User: The target is a bacterial GYD family protein, possibly a single domain of it. Where does this 82-residue minibinder sit on it?

Target: MATFIVLIDFTDQGMRGIEDSPQRATAFRQAAGRAGVTVREVYWTLGGHDGVLILEAPDDVSVAAALVALGRLGNVRTHALRAFGPDEVQSILAKVV

Starting binder: SDEEIDELVDEVADEYGFSEEDREKLRDALLEAAEMGVGDIAAPYIIYSAFFSAMKDAGNDKSEEEILEDGDEVIDRFEELL

The predicted pose of the binder on its target:
């Protein structure tokens, strides 16, 4: 399983319908789950971005498909980061010569 | 087919008391989802979004968990048409 951190920025459309944002997040969690993408955490944030998703998925293609689905409704733009936990970092470092 | 989708929309809209506006939004969502193909995550997401919005507008006295379960059934019925 791979972890992704997704930074969320609302579009103008997404801000105008902000009251529906929690419902849209629930819909996404359910839809992503049917495709094997687990939405572990959802946060609405202050500062440089409007929200954060923490995803776990079997591969990057599954995450890409989920984020295309999320983005094509026009409420958010997404910026995905592949995140590595401590054990994964140790495995990466073992490969450095 | 479009005819099977129309029947599903009518059944769901009548069952939950959707307005004509929400009926059309659900219809549009199902037609768009059908174009995406089987197994696409976008299809369920579009359907859930339209269904949840319509359930809220209709003033249904269901818990969020019940609405999610009903939405899962709509998705399953839709997928059987494909």
């Amino acid at each position: 399983m791979a972890t992704f951190i997704v930074l969320i920025d609302f579009t103008d459309q997404g801000m105008r319908g902000i009251e529906d944002s929690p419902q849209r997040a629930t819909a996404f969690r359910q839809a992503a789950g049917r495709a094997g993408v687990t939405v572990r955490e959802v946060y609405w944030t202050l500062g440089g971005h409007d929200g954060v998703l923490i995803l776990e998925a079997p591969d990057d293609v599954s995450v890409a498909a989920a984020l295309v689905a999320l983005g094509r409704l026009g409420n958010v733009r997404t910026h995905a980061l592949r995140a590595f936990g401590p054990d994964e970092v140790q495995s990466i470092l073992a490969k450095v010569v | 087919s479009d005819e099977e989708i129309d029947e599903l929309v009518d059944e769901v809209a009548d069952e939950y008391g959707f307005s004509e506006e929400d009926r059309e939004k659900l219809r549009d969502a199902l037609l768009e989802a059908a174009e995406m193909g089987v197994g696409d995550i976008a299809a369920p997401y579009i359907i859930y979004s339209a269904f949840f919005s319509a359930m809220k507008d209709a003033g249904n006295d269901k818990s969020e968990e019940e609405i999610l379960e009903d939405g899962d059934e709509v998705i399953d019925r839709f997928e059987e048409l494909l």

Reply: The site is helical. The target's Ala27, Phe28, Ala31, Ala35, Ala65, Ala66, Ala69, Leu70 and Leu73 form a nonpolar patch, accompanied by polar Gln23, Thr26 and Gln30, acidic Glu19 and Asp20, and basic Arg24, Arg34 and Arg72. All structures and outcomes here are computed predictions, untested by experiment.

User: What do Ile5→Leu and Ser53→Thr do to the starting binder?

Reply: The modelled interface improves, and this candidate becomes the working design. Binder position 5 has no stable target contact either way, while Thr53 in helix 3 grazes target Asp20 as well as the Gln23 that serine brushes. Nearby packing grows, but polar links to target Thr26 and Arg34 disappear. Neither mutation can be credited alone.

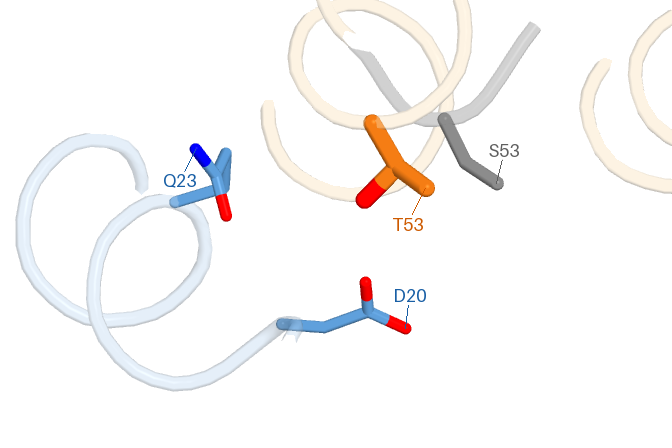
Ser53→Thr beside target Asp20 and Gln23, with the old side chain gray, the new one orange and target residues blue. Only one of the repeated predictions is pictured each time, with dashes for its possible hydrogen bonds; only those that persist from model to model count as bonds in the text.

User: What about Tyr45→Val with Phe52→Asn?

Reply: The pair is expected to hurt badly. In the working design, Tyr45 lies against target Ala27, Phe28, Ala69, Leu70 and Leu73, and Phe52 covers Gln23, Thr26, Ala27 and Gln30. Without these helix 3 rings, the binder cannot be placed reliably, perhaps because smaller side chains bury too little surface.

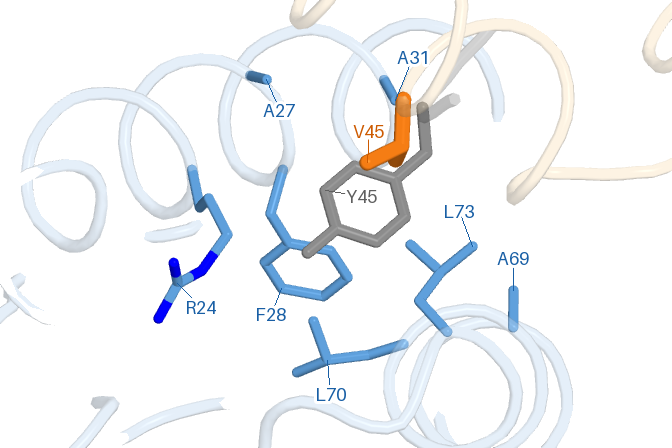
Tyr45→Val with target residues including Phe28, Leu70 and Leu73.

User: And Phe52→Gln alone?

Reply: The modelled interface deteriorates. Glutamine hydrogen-bonds to target Thr26 and the Gln23 backbone, but gives up the ring's packing against Ala27 and Gln30. Broad nonpolar coverage seems worth more here than the added bonds.

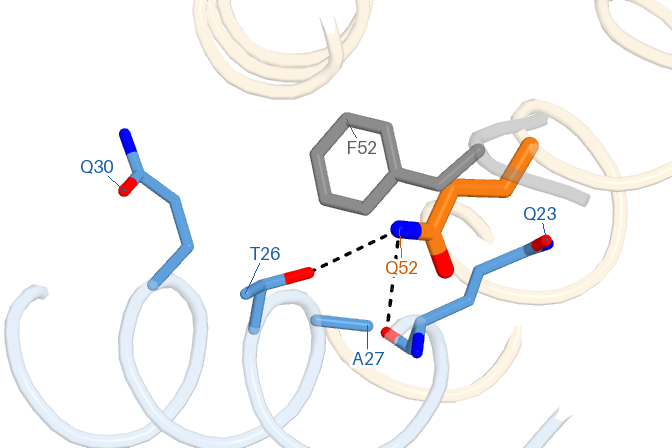
Phe52→Gln near target Gln23, Thr26, Ala27 and Gln30.

User: How does Leu68→Ile fare?

Reply: It is expected to help, and joins the working design. From helix 4, leucine meets target Gln30, whereas isoleucine also reaches Thr26, and binder Glu64 regains a hydrogen bond to that threonine. Branching closer to the backbone may fit this spot better.

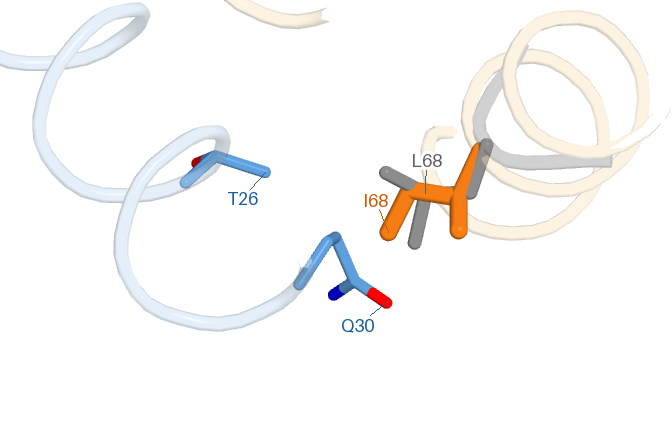
Leu68→Ile beside target Thr26 and Gln30.

User: What happens with Ser49→Glu?

Reply: This mutation is expected to hurt. The helix 3 serine only skims target Arg24, Ala27 and Leu73. Glutamate rests against Arg24 without forming a salt bridge, while binder Phe52 loses target Gln23 and binder Lys56 loses the target's Glu19 backbone. The larger side chain may unsettle its neighbours.

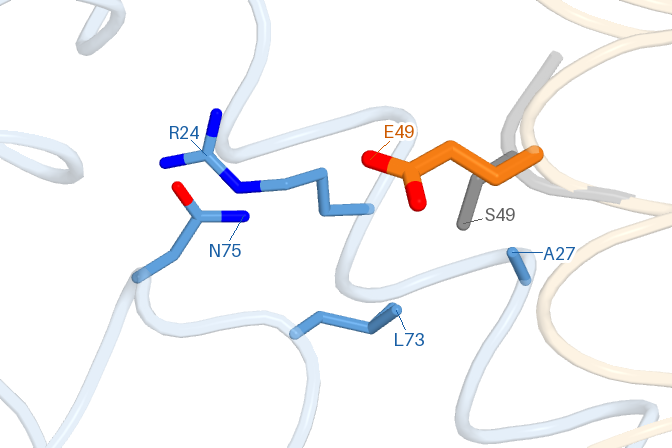
Ser49→Glu with target Arg24, Ala27, Leu73 and Asn75.

User: And Lys56→Arg?

Reply: The modelled interface improves, so Arg56 is kept. Lysine, in helix 3, already touches target Gln23 and hydrogen-bonds to the Glu19 backbone. Arginine preserves both contacts, adding a salt bridge to Asp20 and a hydrogen bond to Gln23. Its broad guanidinium group probably suits this cluster because it can engage several partners at once.

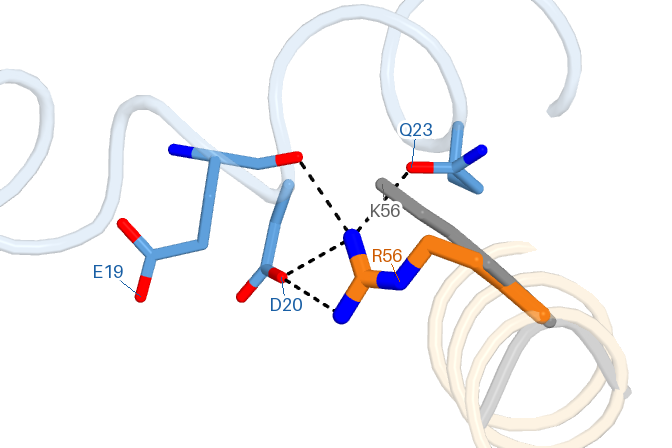
Lys56→Arg near target Glu19, Asp20 and Gln23.

User: What does Ile68→Tyr do?

Reply: The modelled interface deteriorates sharply. Tyrosine meets the same target residues, Thr26 and Gln30, but binder Glu64 loses its bond to Thr26 and binder Ile41 leaves target Ala31. The ring may be too bulky, though these changes hardly explain so large a setback.

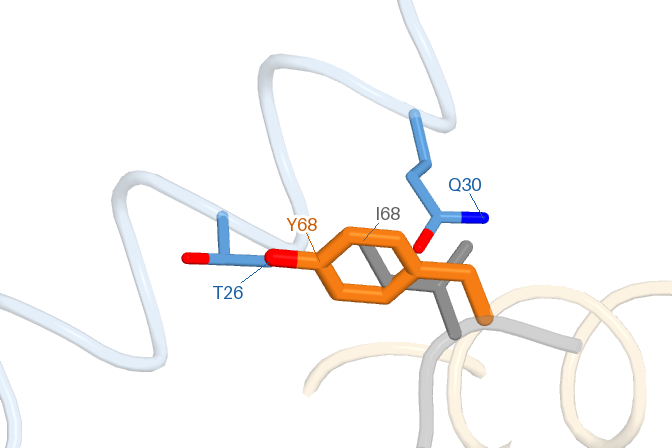
Ile68→Tyr beside target Thr26 and Gln30.

User: How about Ser1→Gly together with Ala42→Ser?

Reply: Together they are expected to help, and both enter the working design. Binder position 1 makes no lasting target contact in either form. In helix 3, alanine's packing against target Ala69 gives way to a serine hydrogen bond with that residue's backbone, and binder Tyr45 gains target Arg24. The new bond is a plausible cause, but no candidate isolates it.

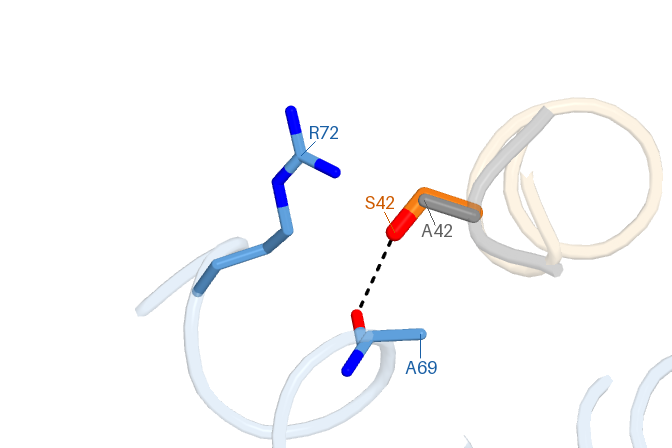
Ala42→Ser with target Ala69 and Arg72.

User: What comes of Met36→Tyr with Ile75→Val?

Reply: The modelled interface holds about level, so neither is adopted. Tyr36 in helix 2 settles against target Arg72, and Val75 in helix 4 against target Arg34, where their predecessors make only glancing contact. Binder Ser42 loses its bond to the target backbone, so gains and losses may cancel.

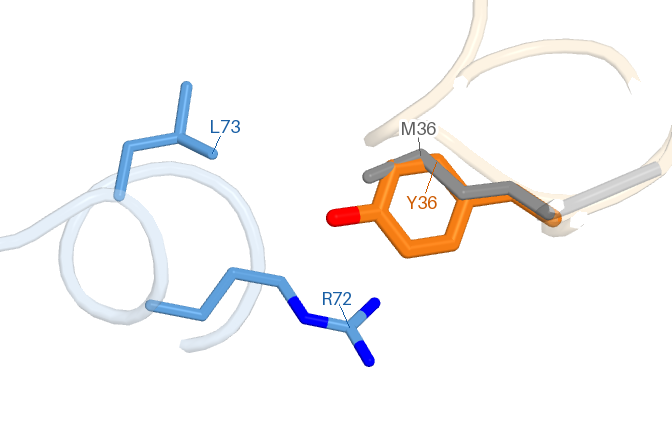
Met36→Tyr near target Arg72 and Leu73.

User: And Pro44→His?

Reply: Histidine is expected to hurt. Like proline, it contacts target Ala31 and Arg34 from helix 3, but the salt bridge from binder Asp40 to target Arg72 disappears, as does the Ser42 hydrogen bond. Compact proline may let this end of the helix sit more snugly.

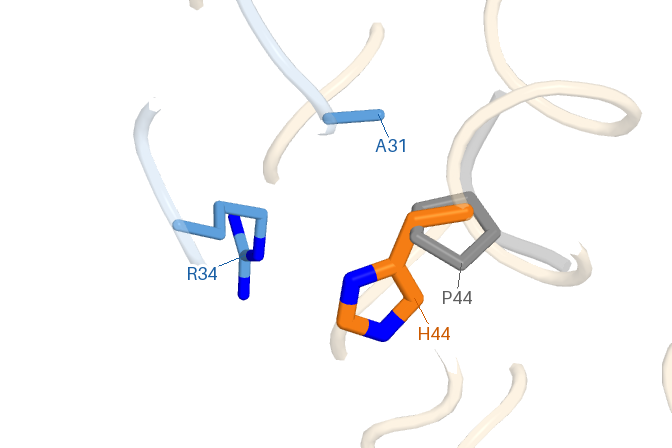
Pro44→His beside target Ala31 and Arg34.

User: What is the effect of Arg56→Gln?

Reply: The modelled interface deteriorates greatly. Glutamine keeps a hydrogen bond to target Gln23 but loses the Asp20 salt bridge and the Glu19 backbone bond. This acidic spot appears to reward both reach and positive charge.

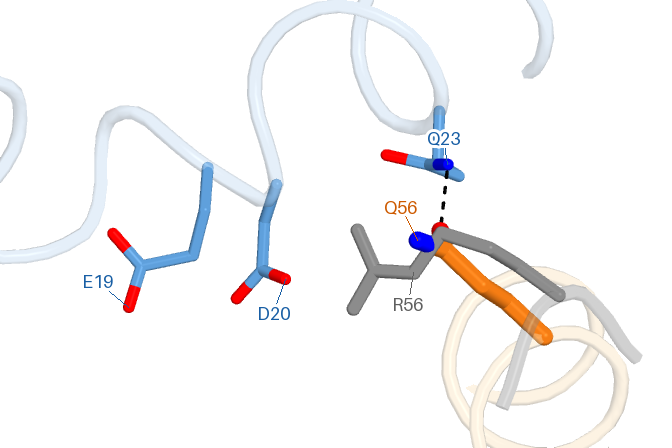
Arg56→Gln with target Glu19, Asp20 and Gln23.

User: How do Ile41→Leu and Tyr45→Trp fare together?

Reply: They are expected to hurt severely. In the working design, Ile41 in helix 3 fits against target Ala31, Ala35, Ala65 and Ala69, while Tyr45 spans Arg24, Ala27, Phe28, Leu70 and Leu73. The candidate has no dependable bound arrangement. Both replacements remain hydrophobic, suggesting that shape matters, though either could be responsible.

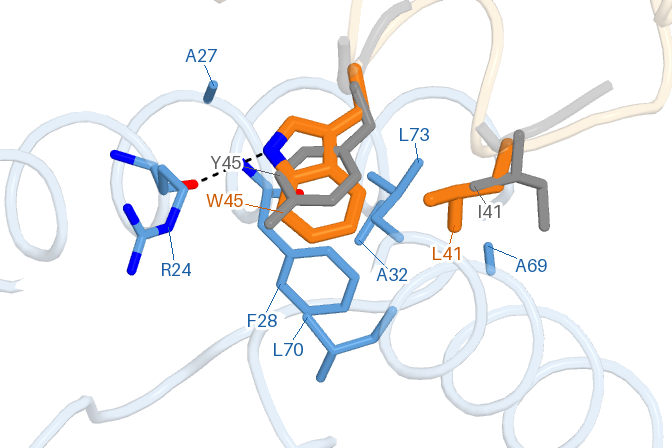
Tyr45→Trp and Ile41→Leu with target residues including Phe28, Ala32, Ala69 and Leu73.

User: What about Tyr48→Arg plus Val74→Leu?

Reply: With these, the modelled interface deteriorates drastically, leaving the binder's placement uncertain. Tyr48 in helix 3 covers target Ala27, Gln30, Ala31 and Arg34, whereas Val74 in helix 4 has no persistent target contact. Trading a ring for a positive charge near Arg34 could be costly, but leucine might also disturb the binder's fold.

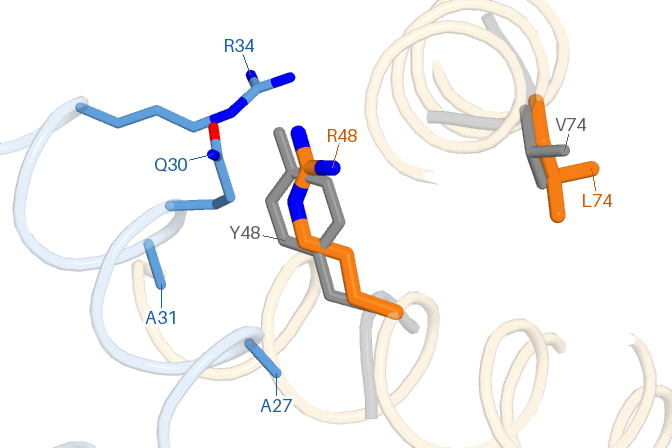
Tyr48→Arg and Val74→Leu with target Ala27, Gln30, Ala31 and Arg34.

User: And Phe52→Tyr with Arg56→Lys?

Reply: This combination is expected to hurt a great deal. Tyrosine retains phenylalanine's packing partners, while lysine drops the salt bridge to target Asp20 and the hydrogen bond to Gln23. That agrees with the earlier preference for arginine, although the added hydroxyl may contribute too.

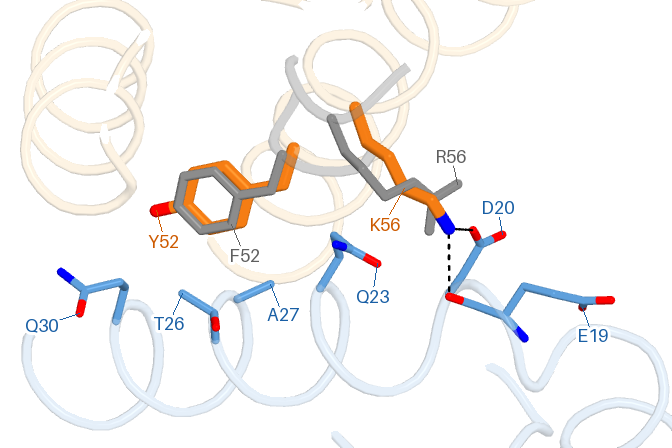
Phe52→Tyr and Arg56→Lys near target Glu19, Asp20, Gln23, Thr26, Ala27 and Gln30.

User: What does Asp57→Arg do?

Reply: The modelled interface deteriorates. The helix 3 aspartate has no regular target partner, and arginine gains a salt bridge to target Asp20. However, binder Asp40 and Ser42 lose their polar links to target Arg72 and Ala69. The gain at one end of the helix may come at the other end's expense.

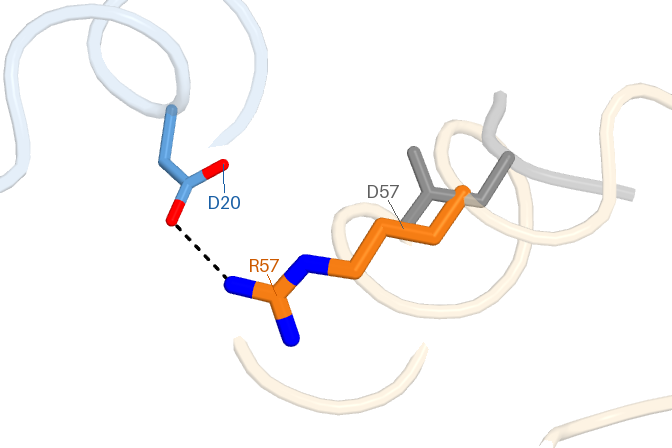
Asp57→Arg beside target Asp20.

User: How about Tyr45→Glu with Phe52→His?

Reply: These mutations are expected to hurt heavily. No trustworthy pose emerges, so new contacts cannot be assigned. Glutamate puts a charge where tyrosine covers target Phe28, Leu70 and Leu73, and histidine offers a smaller, more polar ring where phenylalanine covers target Ala27. Either could undermine the packing.

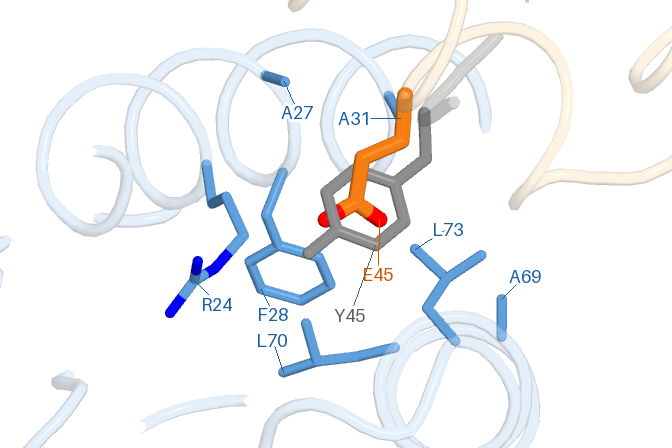
Tyr45→Glu with target residues including Ala27, Phe28, Leu70 and Leu73.

User: Which design comes out best overall?

Reply: It is the working design carrying Ser1→Gly, Ile5→Leu, Ala42→Ser, Ser53→Thr, Lys56→Arg and Leu68→Ile. Its modelled interface improves greatly on the start and is predicted with confidence.

Final binder: GDEELDELVDEVADEYGFSEEDREKLRDALLEAAEMGVGDISAPYIIYSAFFTAMRDAGNDKSEEEIIEDGDEVIDRFEELL

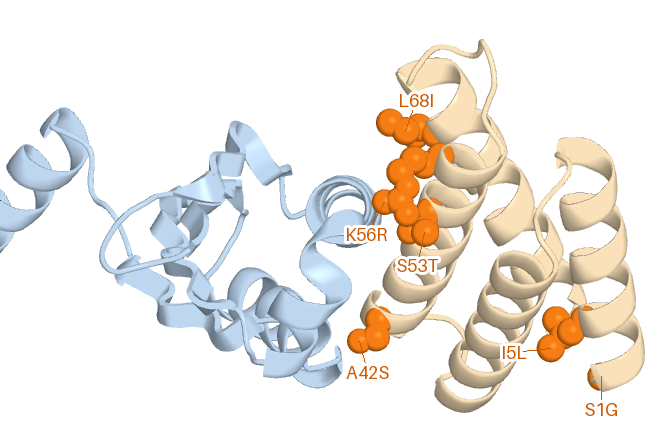
The final complex, with the target pale blue, the binder pale orange and side chains that differ from the start as orange spheres.

User: What does this target want from a binder?

Reply: The predictions favor a helix that lays nonpolar and aromatic side chains across the alanine-rich patch: binder Ile41, compact Pro44, Tyr45, Tyr48 and Phe52, with Ile46 against target Leu73. Single mutations support Pro44 and Phe52, while the evidence for Ile41, Tyr45 and Tyr48 comes from contacts and paired changes.

Around that core, they favor arginine at binder position 56, facing target Glu19, Asp20 and Gln23, and isoleucine at 68, against target Thr26 and Gln30. Binder Ser42 offers a small hydrogen-bond donor to the target's Ala69 backbone, and binder Asp40 and Glu79 pair with target Arg72 and Arg34, respectively.

The predictions argue against making the aromatic positions smaller or more polar, putting bulky rings at binder positions 44 or 68, or placing glutamate at 49. They also caution against adding a hydrogen bond or salt bridge, as Gln52 and Arg57 do, when existing contacts are lost in exchange.